Redesigning a minibinder for an exonuclease domain-containing protein

An arginine that follows two lysines in a loop is the most distinctive residue at this site on the target, an exonuclease domain-containing protein.

Target sequence: MLGKVMNFNRIVCFDLEMCCWNDGRDPKTGEIIEIGLAELDLDTGEIVRRTQHYVKPEHDEISEFCTELTGIKPQVIHKNGKPLAEILRSMESKFGGKHKIYAAWGHDDRILHAECAAKGLKVPFTEYINLAMIFRLQRHVKKKRCGQRAAMEIAGLEWEGRQHSGYVDAYNLARLTRTLFCDSDTQEKHK

The starting binder, 63 residues long: MNYKSRAYSKLKKKYGKNMDPDKFWEMFKKGLKNVDDDEIEAFADIDDDDDDEIARMYRLMLR

The two are predicted to dock like this:
């Protein structure tokens, strides 16, 4: 047998940025333009791998509104963007794809799944965790509103990084995830 | 992270349908200065039909 087994000691945290507009269009319909990833080893607490991908949209243009909200300029996408299909293959080869558990804050999995379906592509993972739900359940958060930054404050973590990007957001998400699944000795070691 | 876009969409859907998009965007940008980013991020993920919470955020952004 040559198949790989699901690795329950790793979580790949990710974050997406998409094209968006100020004209009332549903922001969930915009093509993905950035994917940030950070892989956490649950046994050691180490963030063992981090990457950032700029994605070249096939149909959408990068509006001024989108740049103002995301900080992502059309020139960056033109210079560094790659087709989504290439990035998905890279994610599978470098992060393990279908043999790793992927996680994000909320339902970025649905956004990725919808764009993959529209383009005849496959999502690189089969197991997904909505960390917002897990955090709220584990910490008994009763507030109606709990975003990732509020969750980090509750966990006693300060945000690291001076720029809001998928790369920085995925890294901080992995730090938050460490507080959910690693033991207290491991968490303290990485504080 | 695209939470500001999600927050904008919720407010635009309820309060901005008949307003010039650029004027509504400028109002939103000004309003971001009135509300902490963590509140905006949390708001971005509420249910789209939570009219009371959407109205509350709109009032905070207009103060």
């Amino acid at each position: 047998m040559l198949g790989k087994v699901m690795n329950f000691n790793r979580i790949v945290c990710f974050d997406l940025e998409m094209c968006c507009w100020n004209d009332g269009r549903d922001p969930k319909t915009g093509e993905i333009i950035e994917i940030g990833l950070a892989e956490l080893d649950l046994d050691t607490g180490e963030i063992v791998r981090r990457t950032q991908h700029y994605v070249k949209p096939e149909h959408d243009e990068i509006s001024e509104f989108c740049t103002e909200l995301t900080g992502i300029k059309p020139q960056v996408i033109h210079k560094n963007g790659k087709p989504l299909a290439e990035i998905l293959r890279s994610m599978e080869s470098k992060f393990g794809g279908k043999h790793k558990i992927y996680a994000a804050w909320g339902h970025d999995d649905r956004i990725l799944h919808a764009e993959c379906a529209a383009k005849g592509l496959k999502v690189p993972f089969t197991e997904y965790i909505n960390l917002a739900m897990i955090f709220r359940l584990q910490r008994h958060v009763k507030k109606k509103r709990c975003g990732q930054r509020a969750a980090m404050e509750i966990a006693g973590l300060e945000w690291e990084g001076r720029q809001h990007s998928g790369y920085v957001d995925a890294y901080n998400l992995a730090r938050l995830t460490r507080t959910l699944f690693c033991d207290s000795d491991t968490q303290e070691k990485h504080k | 992270m695209n939470y500001k876009s999600r927050a904008y969409s919720k407010l635009k859907k309820k309060y901005g349908k008949n307003m010039d998009p650029d004027k509504f965007w400028e109002m939103f940008k000004k309003g971001l200065k009135n509300v902490d980013d963590d509140e905006i991020e949390a708001f971005a993920d509420i249910d789209d039909d939570d009219d009371d919470e959407i109205a509350r955020m709109y009032r905070l952004m207009l103060r």

All structures and changes in binding here are computed predictions, not laboratory measurements. Each mutant is made from the running best, initially the starting design. Residues belong to the binder unless marked as the target's.

What does Tyr8→Arg/Trp25→His/Asp48→Glu/Arg56→Ser do? The starting design cannot be placed reliably on the target, so the old contacts are unknown.

Result: Predicted affinity is lower. The mutant, which gives up aromatic residues in helices 1 and 2, has no dependable placement either, so contacts offer no explanation.

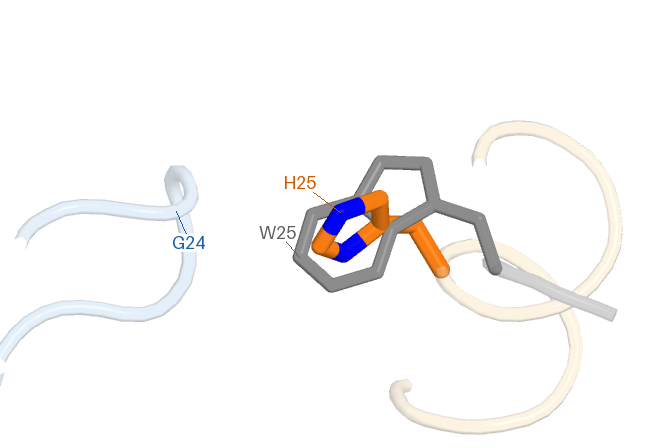
Trp25→His near target Gly24, with the old binder laid onto the new pose, the old side chain gray, the new one orange and the target's residues blue. Dashes in these pictures mark polar contacts in a single prediction; a bond that most other predictions lack is treated as absent in the text.

How does Asp45→Asn/Asp50→Ser/Glu53→Gln/Arg56→Ala fare? It removes four charges from helix 3, helix 4 and the loop between them.

Result: The mutant has lower predicted affinity. Its position on the target remains uncertain, as does the cause.

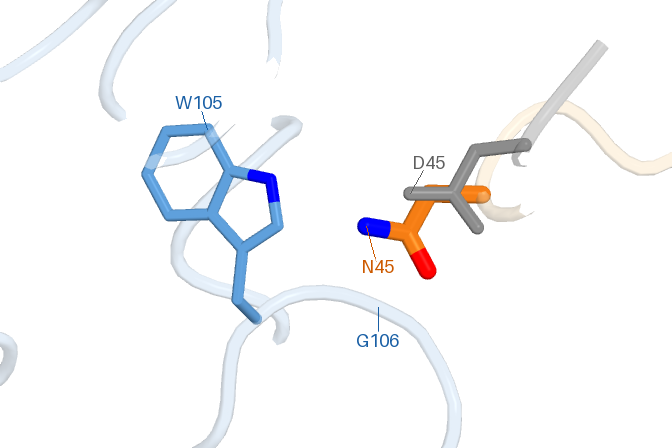
Asp45→Asn, with target Trp105 and Gly106.

What about Asn2→Ile/Lys29→His/Arg56→Tyr, which alters the N-terminal loop and helices 2 and 4?

Result: Predicted affinity is again lower, with no trustworthy interface to interpret. All three mutants so far replace Arg56, but none does so alone.

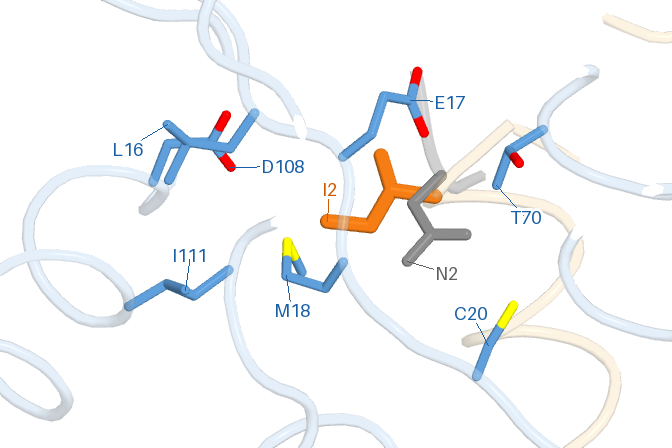
Asn2→Ile, with target residues including Leu16, Glu17, Met18 and Cys20.

What follows from Ser5→Ala/Ile46→Val, which takes a hydroxyl from helix 1 and a methyl from the loop after helix 3?

Result: Predicted affinity is far higher, and this mutant becomes the running best. The binder now has a defined position, with Ala5 against target Cys20 and Pro27, and Val46 grazing target Arg145. Alanine plausibly suits that small nonpolar patch, though either replacement could be responsible.

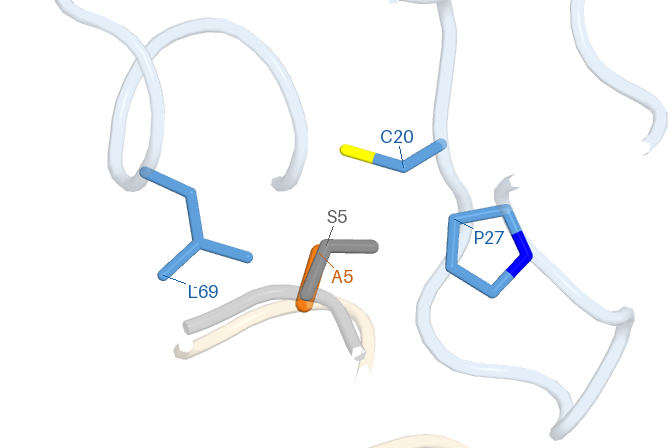
Ser5→Ala, with target Cys20, Pro27 and Leu69.

What does Ser9→Asn/Asp38→Ser/Asp47→Pro change? Ser9 hydrogen-bonds to the backbone of target Gly24 and Arg25, Asp38 rests on target Ala150 near the like charge of target Glu153, and Asp47 forms a salt bridge with target Arg145.

Result: Predicted affinity is essentially unchanged, and the running best stays. Asn9 trades the hydrogen bonds for contact with target Pro27, Ser38 makes only faint contacts, and Pro47 loses the bridge. Relief of repulsion may offset the lost bonds.

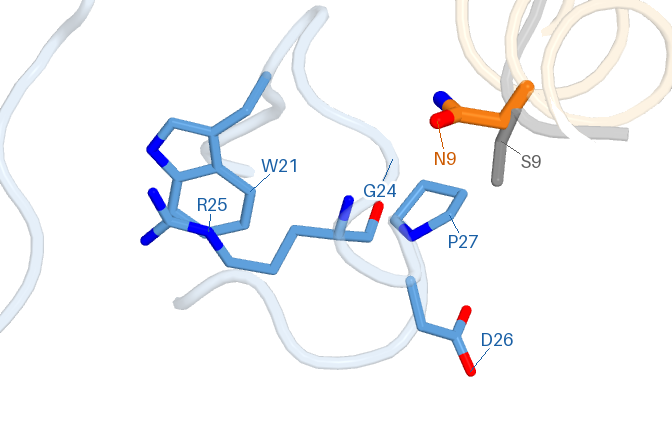
Ser9→Asn, with target Trp21 and Gly24 to Pro27.

How does Ala42→Leu/Val46→Phe compare? Ala42, in helix 3, lies against target Arg145, which Val46 only brushes.

Result: Predicted affinity drops. Leu42 meets target Lys144 and Arg145, but Phe46 finds no lasting partner, and Asp45 and Asp47 lose their bonds to that arginine. The added hydrophobic bulk may displace polar contacts with this charged loop.

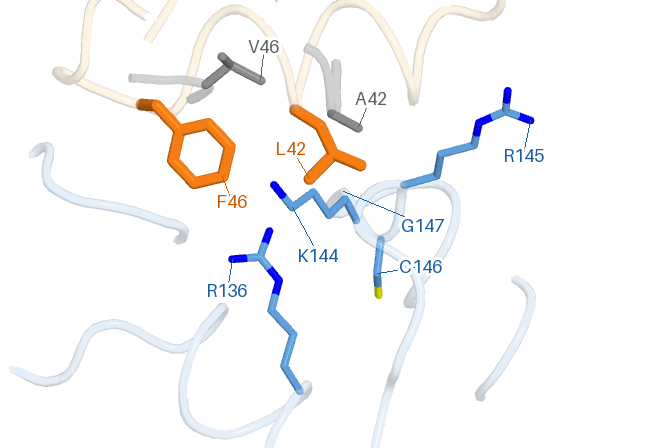
Ala42→Leu/Val46→Phe, with target Arg136 and Lys144 to Gly147.

What comes of Ser9→Asn/Lys12→Phe/Ala42→Asp? In helix 1, Ser9 bonds to the backbone of target Gly24 and Arg25 while Lys12 lies over target Asp23 and Gly24. Ala42 touches target Arg145.

Result: Predicted affinity is higher, and all three replacements are carried forward. Asn9 keeps the backbone bonds this time and also reaches target Pro27, while Phe12 covers the same residues as the lysine. Asp42 stays against target Arg145, adding a salt bridge to target Lys143 and a hydrogen bond to the backbone of target Gly147. An acid probably suits this basic loop, although its share of the gain is unknown.

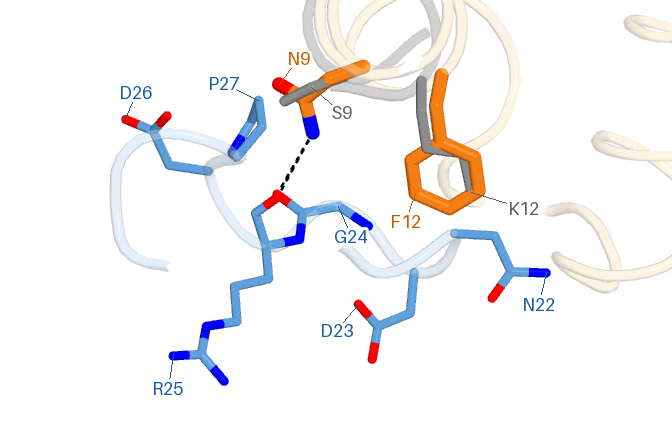
Ser9→Asn/Lys12→Phe, with target Asn22 to Pro27.

What is the effect of Trp25→Phe/Gly31→Leu/Asp38→Ser/Asp45→Gly? Trp25, in helix 2, sits on target Phe65, Glu68 and Leu69 and hydrogen-bonds to that glutamate. Gly31 has no stable contact, Asp38 is near target Glu153, and Asp45 skims target Arg145.

Result: Predicted affinity rises, making this the running best. Phe25 covers the same largely nonpolar patch without the hydrogen bond, and Ser38 settles against target Arg149. Leu31 and Gly45 add no contacts. Removing the repulsion at position 38 may help, though the same replacement brought no net gain in different company earlier.

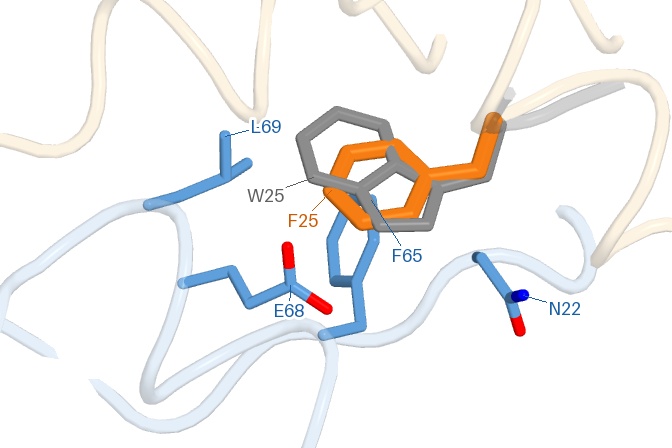
Trp25→Phe, with target Asn22, Phe65, Glu68 and Leu69.

What happens with Phe12→Tyr/Glu41→Ala? Phe12 covers target Asp23 and Gly24. Glu41, in helix 3, lies along target Gly147, Gln148 and Arg149, bonding to the backbone of the last two and pairing with the arginine's charge.

Result: Predicted affinity is lower. Tyr12 keeps the ring's contacts, whereas Ala41 holds none of the glutamate's, and Tyr3 leaves target Arg149. Loss of the glutamate's network is the likelier cause.

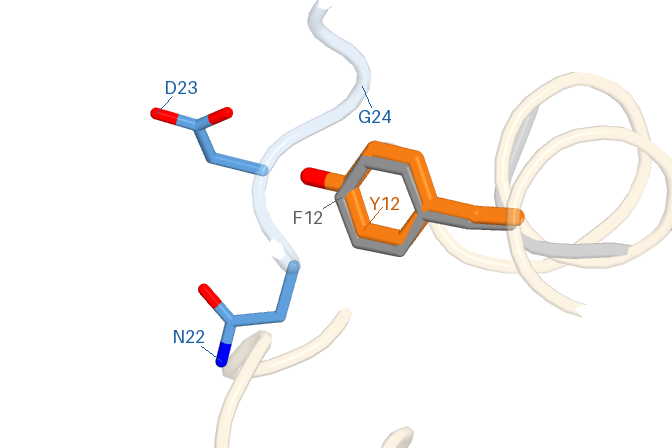
Phe12→Tyr, with target Asn22, Asp23 and Gly24.

How does Met1→Tyr/Ala5→Ser/Ser38→Asp/Asp42→Ala turn out? The Met1 backbone bonds to target Asp15 and Leu16. Ala5 touches target Cys20 and Pro27, Ser38 target Arg149, and Asp42 target Arg145 and Gly147.

Result: Affinity is predicted to be lower. Tyr1 finds new partners, including target Met18 and Ile111, but Ser5 loses target Pro27, Asp38 again faces target Glu153, and Ala42 scarcely reaches target Arg145. These three reversions may outweigh anything the tyrosine adds.

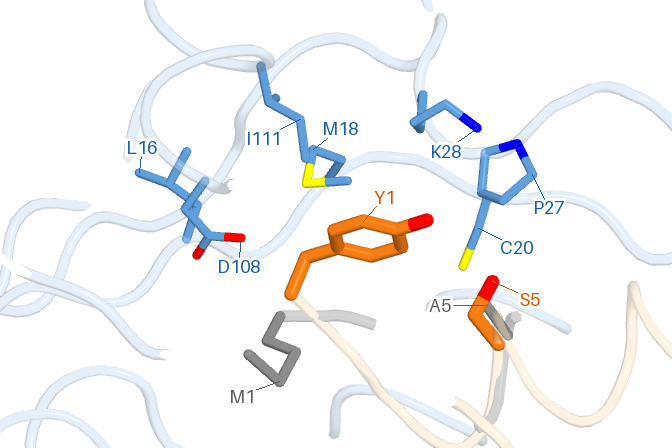
Met1→Tyr/Ala5→Ser, with target residues including Met18, Cys20, Pro27 and Ile111.

And Met1→Leu/Phe12→Pro/Asp37→Lys/Phe43→Arg? Met1 bonds to target Asp15 and Leu16, and Phe12 covers target Asp23 and Gly24. Asp37 and Phe43 lightly touch target Arg149 and Arg145, respectively.

Result: Predicted affinity is far lower, and the binder can no longer be placed with confidence. Proline may disrupt helix 1, and the new positive charges in helix 3 may repel the target's arginines.

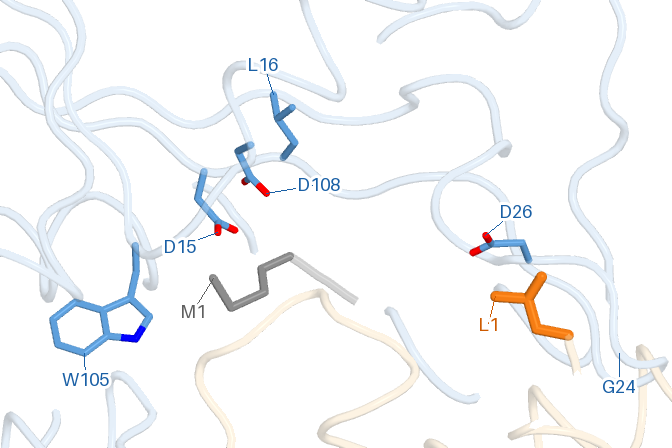
Met1→Leu, with the mutant laid onto the earlier design's pose and target residues including Asp15, Leu16 and Asp108.

Where does Arg6→Asn/Leu32→Met/Ser38→Gly lead? Arg6 grazes target Pro27, Leu32 grazes target Leu69, and Ser38 rests on target Arg149.

Result: Predicted affinity falls sharply. Asn6 makes only glancing contacts, and Met32 and Gly38 make no stable ones. Tyr3 loses target Arg149, and Tyr8 and Pro21 each lose an interaction with target Asn22. Flexible glycine may loosen helix 3, but the local contacts hardly explain so large a drop.

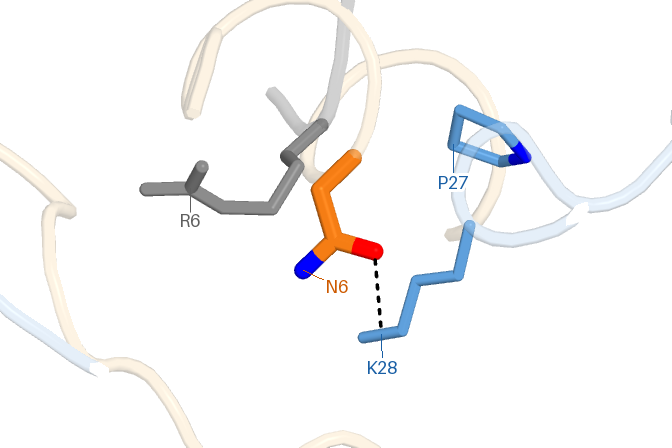
Arg6→Asn, with target Pro27 and Lys28.

What does Asn2→Asp/Phe12→Val bring? Asn2 sits loosely by target Leu16 to Met18, Cys20 and Thr70, while Phe12 lies on target Asp23 and Gly24.

Result: The prediction is for lower affinity. Asp2 remains loosely engaged, and Val12 only brushes target Asn22 and Gly24. Valine may be too short to cover this loop, and the aspartate may be unwelcome beside target Glu17.

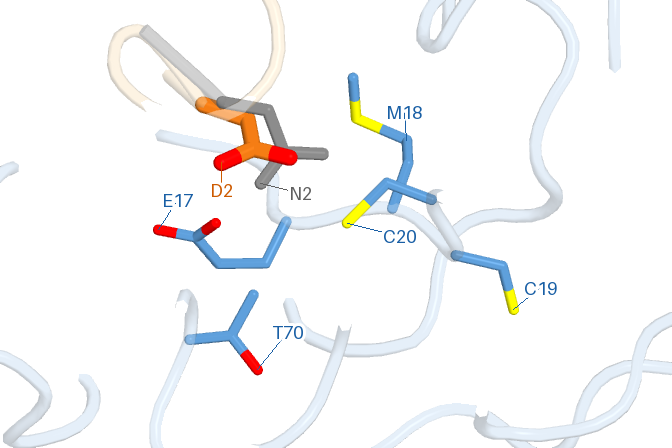
Asn2→Asp, with target Glu17 to Cys20 and Thr70.

What about Arg6→Lys/Tyr8→Met/Glu41→His/Asp42→Glu? Arg6 skims target Pro27, and Tyr8 touches target Phe65 and Asn22, bonding to the latter's backbone. Glu41 engages target Gly147 to Arg149, and Asp42 target Arg145 and Gly147.

Result: Predicted affinity is much lower, with no reliable binding position. Methionine lacks the tyrosine's hydroxyl and histidine lacks the glutamate's negative charge, which makes them likelier causes than the two conservative replacements.

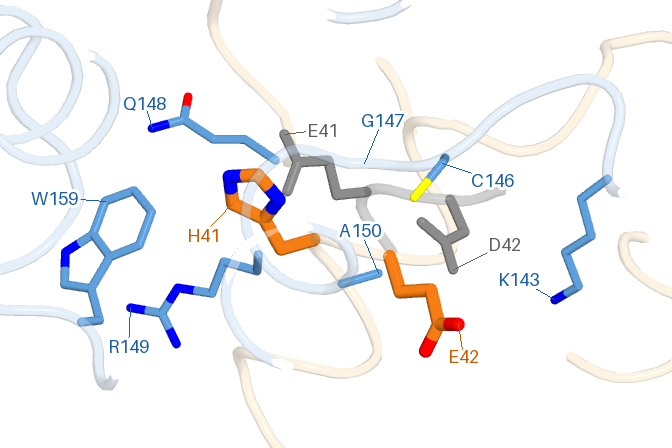
Glu41→His/Asp42→Glu, with target residues including Lys143 and Gly147 to Arg149.

How does Asp22→Glu/Phe43→Ser fare? Asp22, in helix 2, hydrogen-bonds to target Asn22, and Phe43 just reaches target Arg145.

Result: Predicted affinity goes down. Glu22 loses the hydrogen bond, Ser43 has no lasting contact, and Asp42, Val46 and Glu53 lose interactions with target Arg145. Glutamate may be too long for that bond, and Phe43 may help position its neighbors.

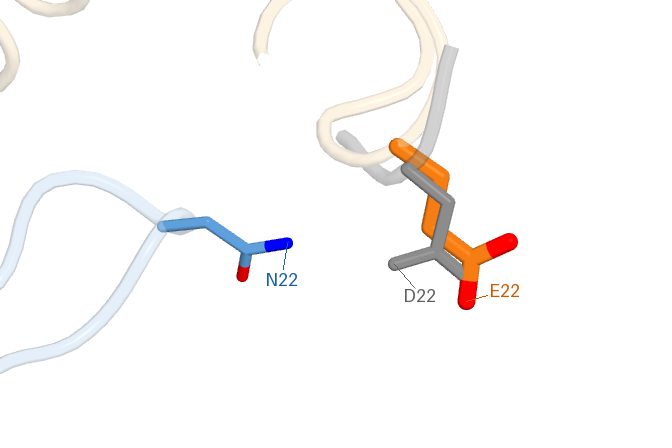
Asp22→Glu, with target Asn22.

What does Asp42→Val/Phe43→Asn/Asp50→Leu/Glu53→Gln do? Asp42 touches target Arg145 and bonds to target Gly147, and Phe43 brushes that arginine. Asp50 and Glu53 form salt bridges with target Lys144 and Arg145, respectively.

Result: Predicted affinity is far lower. Leu50 lies against both basic residues but cannot pair with their charges, Val42 and Asn43 make only faint contact, and Gln53 disengages. Stripping three acids from beside a positive loop is the probable reason.

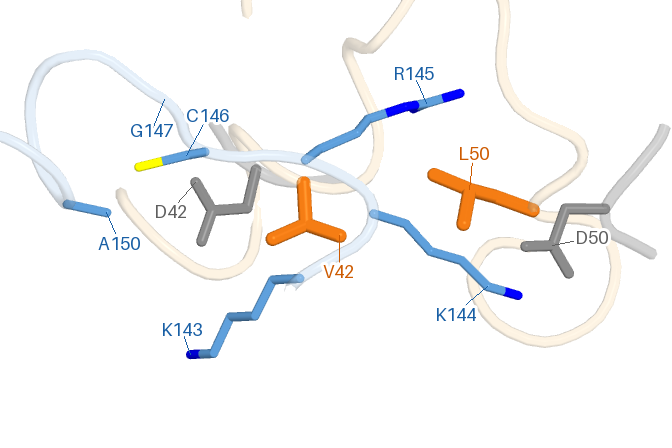
Asp42→Val/Asp50→Leu, with target Lys143 to Gly147 and Ala150.

The best design overall carries Ser5→Ala/Ser9→Asn/Lys12→Phe/Trp25→Phe/Gly31→Leu/Asp38→Ser/Ala42→Asp/Asp45→Gly/Ile46→Val. Its interface is confidently modelled, and its predicted affinity is far higher than at the start.

Final sequence: MNYKARAYNKLFKKYGKNMDPDKFFEMFKKLLKNVDDSEIEDFAGVDDDDDDEIARMYRLMLR

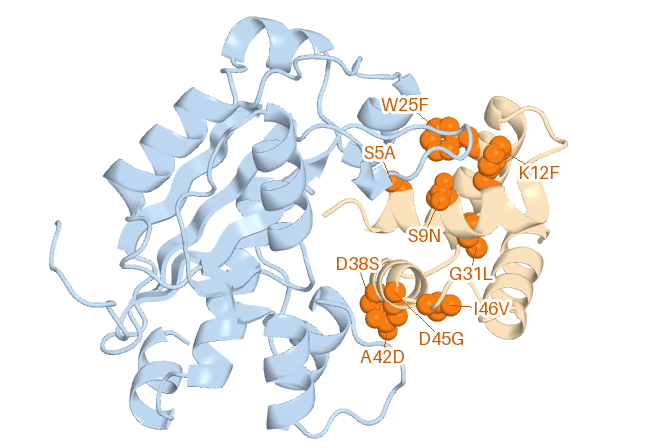
The final complex, with the target pale blue, the binder pale orange and side chains that differ from the start as orange spheres.

What does this target want from a binder? Since no replacement is tested alone, the preferences are inferences. The predictions favor acids facing the target's basic stretch: Glu41 at target Arg149 and the nearby backbone, Asp42 and Glu53 at target Arg145, and Asp50 at target Lys144. Small, neutral Ser38 fits near target Glu153.

Along the target loop from Cys20 to Pro27, they favor compact Ala5, Asn9, aromatic Phe12, and hydrogen bonds from Tyr8 and Asp22 to target Asn22. Aromatic Phe25 covers target Phe65 and Leu69, and Lys29 pairs with target Glu68. The predictions disfavor designs that remove the interface acids, put bulky hydrophobic or positive residues in new places beside the basic stretch, replace Phe43 with a polar residue, or place proline at position 12 or glycine at position 38.